User: How does this minibinder sit on its target, transcription elongation factor Spt5 from a Desulfurococcaceae archaeon?

Target: MSEESKPSIFAIRTASGRELDVAFIVERRVLEKLGKGEELGVISILVAPGVRGFVFIETFKPTGLHNLVSNIKYASSAKLLKVSLHDILEMLKTKTVVEEVLVGDEVEITRGPFRGMRARVVSVDKSKNTVTVNLLEATFSIPITVPITYIRKKGGRVG

Starting design: MKIESLLDVAIELIESAFGVKAKEPDEQVKELRERMKEFGYSEEEIENTSEILKRLLELRSGKLKELPVFLNLDGKVYFWRFGPRPN

The predicted pose of the binder on its target:
């Protein structure tokens, strides 16, 4: 890596529910201009679930961005909001309650193939950041192992 | 991990979701597959996610020039389009 420069990230305001439509228009424009040999500097386009009304564009050449996004039907504002990578990362993170999980705690699984199921903690492996739990299904007691970040302590004491 | 681009964010999102700690690309993909298998994901989910990580790492190293991604991570679908990157 001979030289590093950090790209800038901008948010394009869109009509809610039209984020992908706008993203695909921007993508087509970028690809068309690249096919003509233009250097736009656009290196990423992102639409994330739960972030309504915005499309994120990462570029090394922010000065050309206004022209790129002009006259897009569902992007009615020419206003571009500069955002930081930290803001994007925080927005994409799933918040978990960072409390000590103890054997016997009742938890809800929030990620993975068992998401939505309730379980009881059988063991905790802090060196791997995993927990082993038994699903609270009455018909079997098969332990499963998931990252600690996949579980959420139930607010009620019933478990 | 040092986060300097949306590409780094995408890699971090995947690796943190599965507890991947390896630092070398081949080991990162191998560990991802092992962790996803440990956590009960289907072979289809493992193959799809591991291919995405592999391509993201190839994009970061310069072996790959662009990548469209539809990532389904636990029922949440992201659209990422990564274009040419500087060497």
């Amino acid at each position: 890596m001979s030289e590093e420069s950090k790209p800038s990230i901008f948010a394009i305001r869109t009509a809610s529910g039209r984020e992908l439509d706008v993203a695909f228009i921007v993508e087509r424009r970028v690809l068309e201009k690249l096919g003509k040999g233009e250097e736009l500097g656009v290196i990423s386009i992102l639409v994330a679930p739960g972030v309504r009304g915005f499309v994120f564009i990462e570029t090394f050449k922010p000065t050309g961005l206004h022209n790129l996004v002009s006259n897009i039907k569902y992007a009615s504002s020419a206003k571009l909001l500069k955002v930081s990578l930290h803001d994007i990362l925080e927005m994409l993170k799933t918040k978990t309650v960072v409390e000590e999980v103890l054997v016997g705690d009742e938890v809800e699984i929030t990620r993975g193939p068992f998401r939505g199921m309730r379980a009881r903690v059988v063991s905790v492996d802090k060196s791997k950041n995993t927990v082993t739990v038994n699903l609270l299904e009455a018909t079997f007691s098969i332990p499963i192992t998931v990252p600690i970040t996949y579980i959420r302590k139930k607010g009620g004491r019933v478990g | 991990m040092k986060i300097e681009s949306l590409l780094d964010v995408a890699i971090e999102l995947i690796e943190s979701a599965f507890g991947v700690k390896a630092k070398e690309p081949d080991e990162q993909v191998k560990e991802l597959r092992e962790r996803m298998k440990e956590f009960g994901y289907s072979e289809e989910e493992i193959e799809n996610t591991s291919e995405i990580l592999k391509r993201l790492l190839e994009l970061r190293s310069g072996k790959l020039k662009e990548l469209p991604v539809f990532l389904n991570l636990d029922g949440k679908v992201y659209f990422w389009r990564f274009g040419p990157r500087p060497n």

Expert: The structures and binding effects described here are all computed, not measured. The binder's second strand pairs with a target strand, with backbone hydrogen bonds from binder Phe79, Arg81 and Gly83 to target Val47, Ile45 and Ile43. Binder Phe79 also rests against target Leu20, Ala23 and Phe24, and binder Arg81 forms a salt bridge with target Glu27.

Elsewhere, binder Leu6 nestles among target Ile9, Leu85 and Ile88, while binder Phe39 and Tyr41 cover a patch around target Pro147 and Tyr150.

User: What does Pro84→Lys do, in the binder loop after that strand?

Expert: It is predicted to be neutral. The proline only grazes target Leu34 and Ile43, and the lysine finds no lasting partner. The binder shifts, gaining some contacts and losing others, including Phe79's with target Leu20 and Phe24. These changes may cancel out.

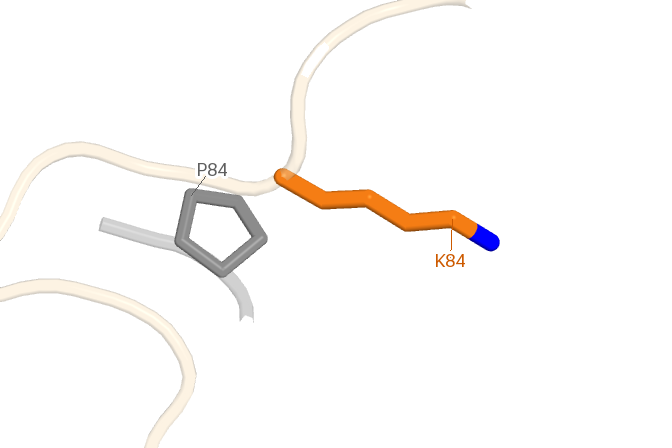
Pro84→Lys, with the old binder overlaid on the new pose, the old side chain gray and the new one orange; target residues, blue in close-ups, are too distant to appear. Dashes in these pictures mark polar contacts in a single prediction; only those that persist from model to model count as bonds in the text.

User: And Ser5→Lys, near the binder's N-terminus?

Expert: This design comes out behind in the prediction. Either side chain merely brushes target Glu58 and Leu85, so local contacts don't explain it. Farther off, binder Phe79 loses its backbone bond to target Val47 and its contacts with target Leu20 and Phe24, while binder Lys76 nears the like-charged target Arg111. Disturbed strand pairing may be the cost, and the starting design remains the current lead.

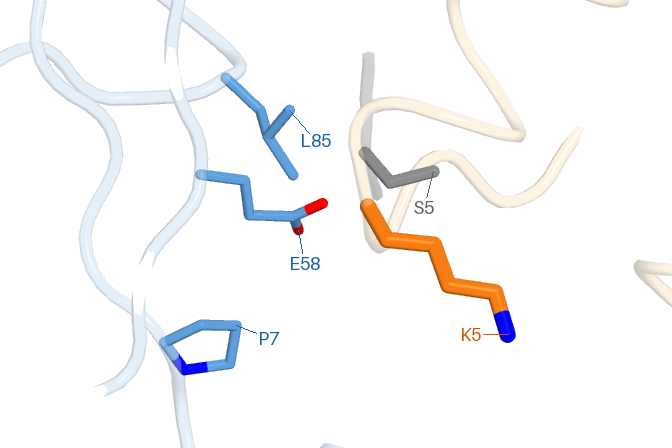
Ser5→Lys beside target Pro7, Glu58 and Leu85.

User: What about Gly83→Phe, just past the binder's second strand?

Expert: It is expected to be a much stronger binder and becomes the current lead. Glycine offers only a backbone hydrogen bond to target Ile43. Phenylalanine keeps that bond and sets its ring among target Glu27, Val30, Leu31, Leu34, Val42, Ile43 and Ile45. Filling this largely hydrophobic pocket between helix and strand probably explains the gain, easily outweighing binder Leu6's lost contact with target Ser44.

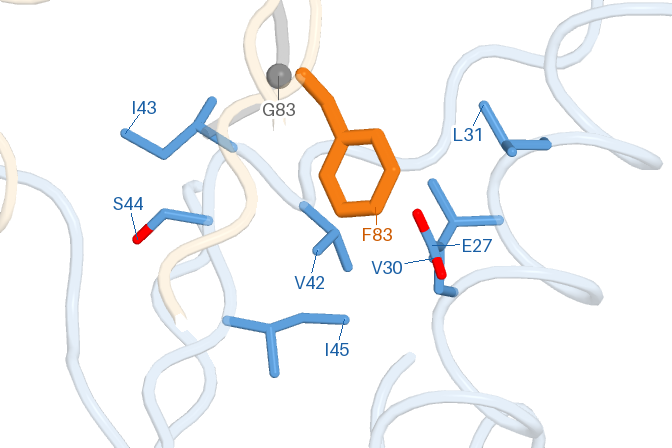
Gly83→Phe with target Glu27, Val30, Leu31, Val42, Ile43, Ser44 and Ile45.

User: How does Trp80→Phe fare, within that strand?

Expert: The swap is predicted to be harmless, though no improvement. Tryptophan spans target Leu46 and Leu92, whereas the smaller ring reaches only Leu46. The extra reach apparently adds little, and the current lead keeps Trp80.

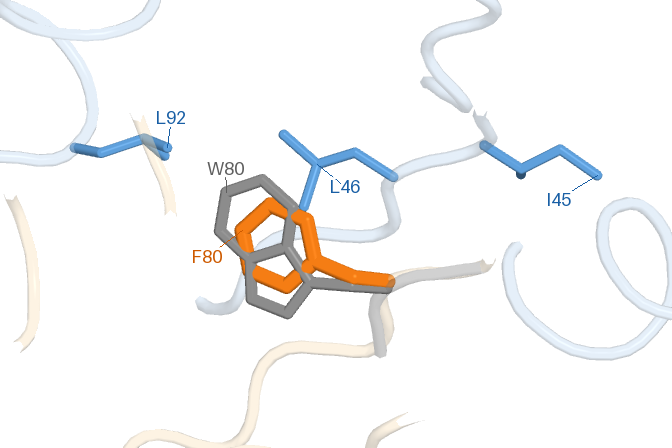
Trp80→Phe near target Ile45, Leu46 and Leu92.

User: And Tyr41→Leu, in the loop after the binder's second helix?

Expert: It is predicted to be beneficial, and joins Phe83 in the current lead. Tyrosine lies against target Gly112, Pro113 and Tyr150 and hydrogen-bonds to Tyr150. Leucine keeps only the packing against Tyr150. Binder Ala17 and Asp74 also lose hydrogen bonds, while binder Lys76 gains one to the backbone of target Lys95 and binder Phe83 reaches target Ser44.

The contacts give no clear reason for the gain. Possibly the bulky tyrosine crowds this patch, and a slimmer side chain lets the binder settle.

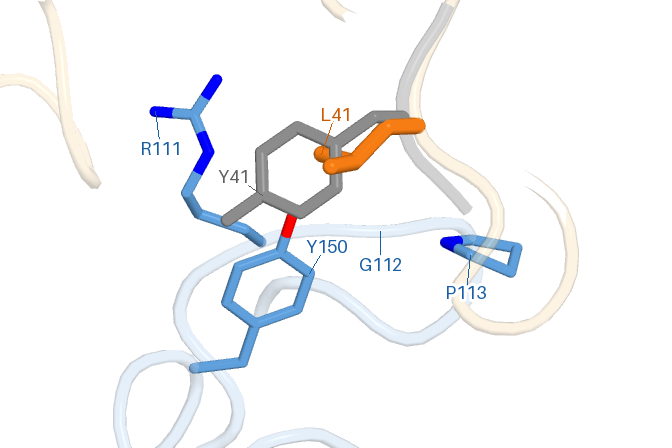
Tyr41→Leu with target Arg111, Gly112, Pro113 and Tyr150.

User: What happens with Glu12→Gln, in the binder's first helix?

Expert: The prediction is essentially unchanged. Glutamate leans on target Leu89, which the uncharged glutamine only skims. Binder Leu13 also slips off target Leu92, and binder Phe83 off target Ser44. Neither these contacts nor the charge seems essential.

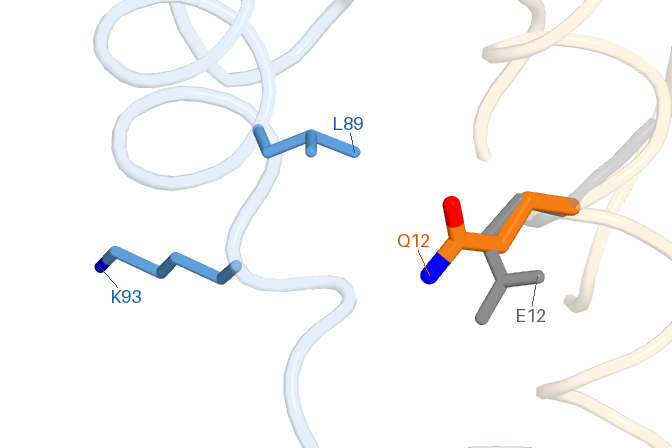
Glu12→Gln beside target Leu89 and Lys93.

User: And Glu12→Ile at the same position?

Expert: That is predicted to be neutral too. Isoleucine might suit a leucine neighbor, but it makes only glancing contact with target Leu89 and Lys93. It probably buries too little surface for its hydrophobicity to count, so Glu12 stays.

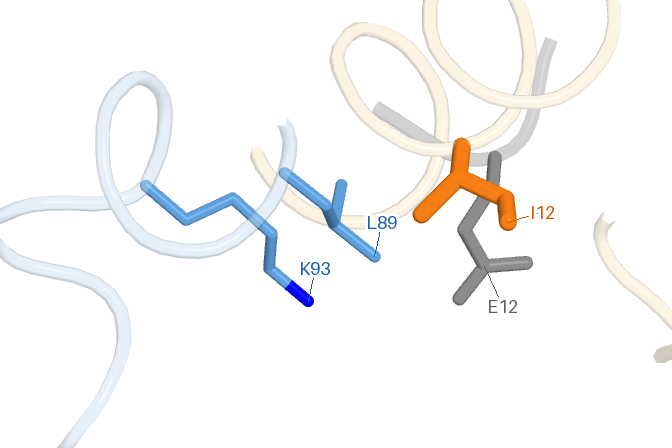
Glu12→Ile beside target Leu89 and Lys93.

User: What does Trp80→Phe do now that Leu41 is present?

Expert: It again comes out level in the prediction. The ring holds target Leu46 and gives up Leu92, and binder Phe83 loses touch with target Ser44. Either aromatic seems adequate in both backgrounds.

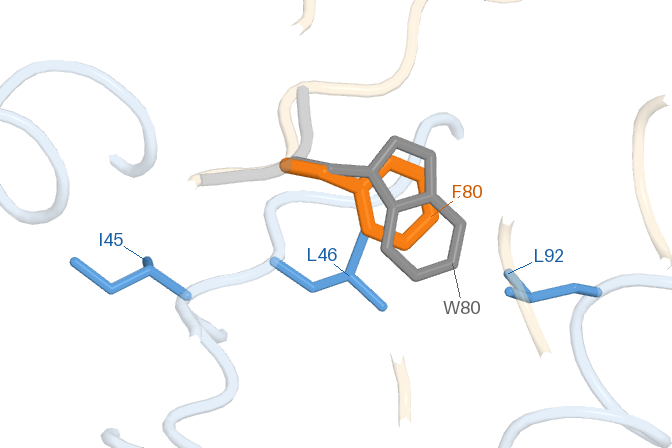
Trp80→Phe in the Leu41 design, near target Ile45, Leu46 and Leu92.

User: How about Ser5→Asn?

Expert: This swap is predicted to be harmless, without advancing the current lead. Like serine, asparagine hovers by target Glu58 and Leu85, and it also grazes target Pro7. Binder Phe79 keeps its strand pairing. A small neutral side chain may be easier to accommodate than lysine, although the lysine sits in a different background.

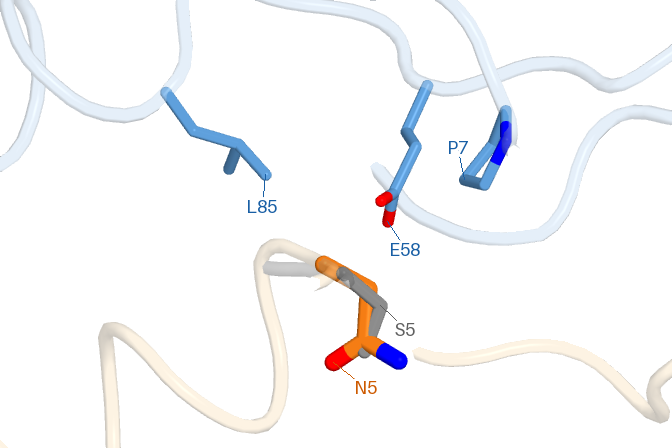
Ser5→Asn beside target Pro7, Glu58 and Leu85.

User: And Phe70→Met, in the binder's first strand?

Expert: The design is expected to bind about as well as the current lead. The ring's contact with target Phe24 disappears, and the flexible methionine doesn't replace it. Binder Lys76 also loses its bond to target Lys95. Binder Phe79 still covers target Phe24, which may make the second ring dispensable.

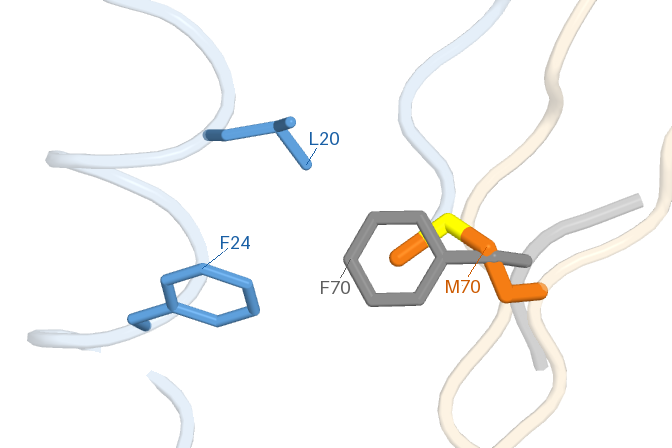
Phe70→Met near target Leu20 and Phe24.

User: What about reversing a charge with Glu4→Lys?

Expert: It is predicted to be neutral. Both side chains in this binder loop only skirt target Pro7, Glu58 and Leu85. Lysine could complement target Glu58, but no salt bridge appears.

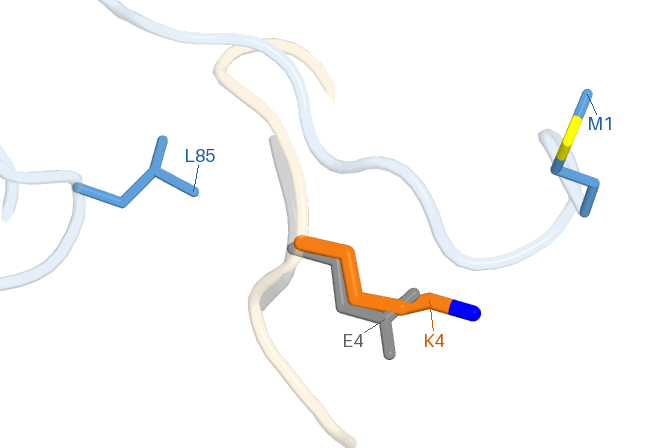
Glu4→Lys near target Met1 and Leu85.

User: And Phe18→Trp, in the binder's first helix?

Expert: It comes out neither ahead nor behind in the prediction. Both rings rest on target Tyr150, and the larger one finds no additional partner. Binder Trp80 and Phe83 lose their contacts with target Leu92 and Ser44, respectively. Phenylalanine seems large enough here.

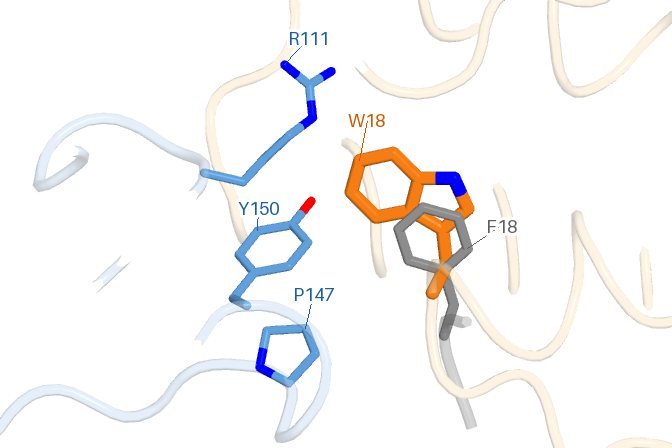
Phe18→Trp with target Arg111, Pro147 and Tyr150.

User: What does Ser16→Glu do in the same helix?

Expert: The predicted effect is neutral. A backbone hydrogen bond to target Asn129 gives way to packing and a salt bridge with target Lys93, while binder Trp80 and Phe83 shed the same contacts as in the previous design. The trade may be even, since surface salt bridges compete with water and often yield little.

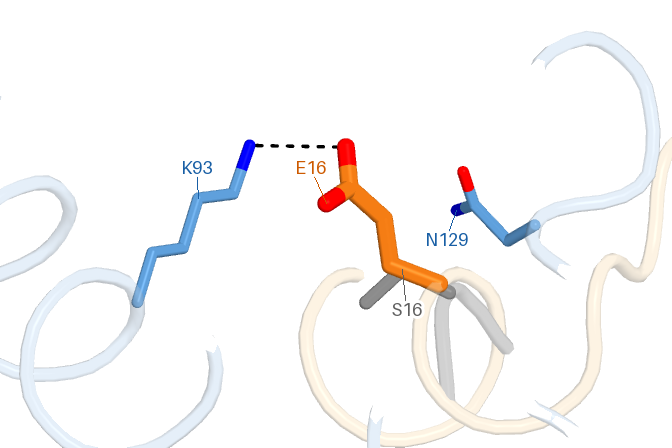
Ser16→Glu with target Lys93 and Asn129.

User: How does Gly40→Leu fare, just after the binder's second helix?

Expert: It is predicted to be harmless but no help. Glycine scarcely reaches target Pro113, while leucine settles against it. Unlike the pocket around binder Phe83, this spot offers a small surface, perhaps too little to reward added bulk.

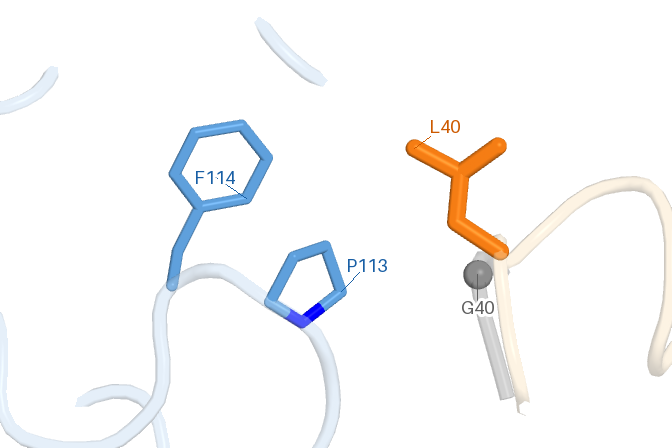
Gly40→Leu near target Pro113 and Phe114.

User: And Lys21→Glu, in the loop after the binder's first helix?

Expert: The prediction puts it level with the current lead. Lysine lies against target Ser127 and hydrogen-bonds to its backbone. Glutamate leans on target Lys128 instead, without forming a salt bridge. One surface contact seems to replace another.

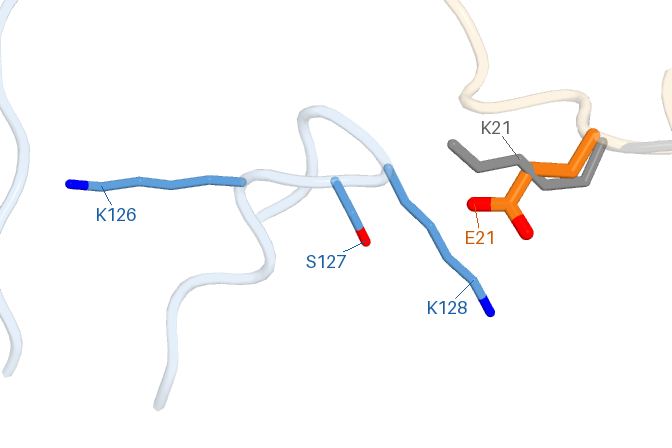
Lys21→Glu beside target Lys126, Ser127 and Lys128.

User: What about Arg35→Lys, in the binder's second helix?

Expert: This is predicted to be neutral. Arginine presses against target Lys128, bringing positive charges together, whereas lysine has no stable target contact. Relief from repulsion may offset the lost packing, including binder Phe83's with target Ser44, and binder Lys76's lost bond to target Lys95.

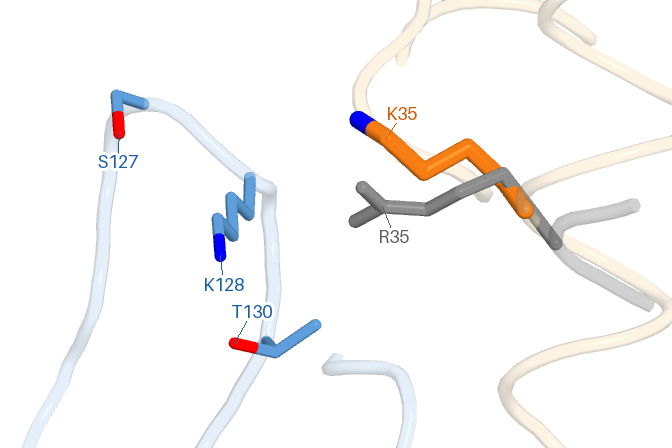
Arg35→Lys near target Ser127, Lys128 and Thr130.

User: And Leu41→Met?

Expert: It is expected to be neither a stronger nor a weaker binder, so Leu41 stays. Methionine gives up leucine's contact with target Tyr150, and binder Lys76 loses its bond to target Lys95. This suggests that leucine's predicted advantage owes more to removing tyrosine than to either interaction.

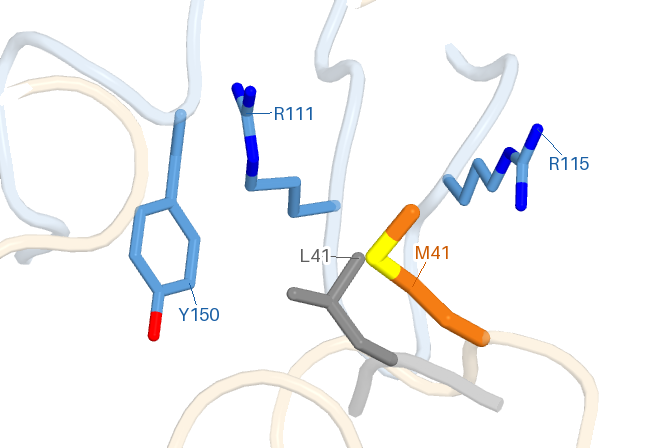
Leu41→Met near target Arg111, Arg115 and Tyr150.

User: Which design is best overall?

Expert: The one carrying Gly83→Phe and Tyr41→Leu, which comes out far ahead of the start in the prediction, with a confidently modelled interface.

Final design: MKIESLLDVAIELIESAFGVKAKEPDEQVKELRERMKEFGLSEEEIENTSEILKRLLELRSGKLKELPVFLNLDGKVYFWRFFPRPN

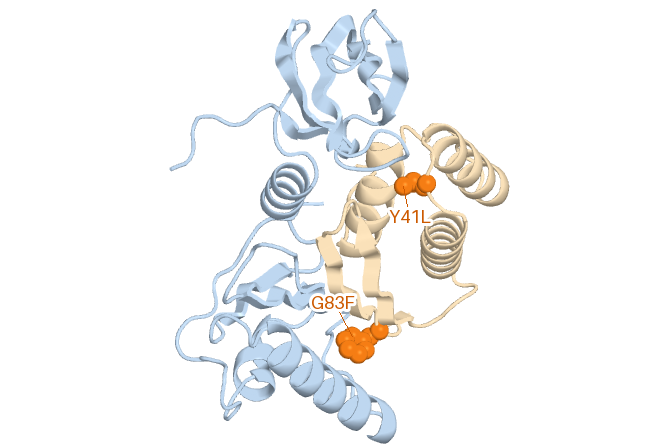
The final complex, with the target pale blue, the binder pale orange and the changed side chains as orange spheres.

User: So what does this target want from a binder?

Expert: The predictions favor a strand paired with target Ile43, Ile45 and Val47, with a large hydrophobic side chain at binder position 83, here phenylalanine, filling the pocket by target Val30, Leu31 and Leu34. They favor leucine or methionine over tyrosine at binder position 41, and accept either tryptophan or phenylalanine at 80, against target Leu46.

The modelled interface also rests on hydrophobic binder residues: Leu6 by target Ile9 and Ile88, Phe39 by target Pro147, and Tyr78 and Phe79 by target Pro49 and Phe24, respectively. Binder Arg81 supplies a positive charge for target Glu27. None of these is swapped, so their importance is inferred from contacts alone.

Charge changes at binder positions 4, 12, 16, 21 and 84, and extra bulk at 18 and 40, bring no predicted gain. The predictions argue against leaving the pocket empty, placing lysine at binder position 5 and, more tentatively, loosening the strand pairing at target Val47.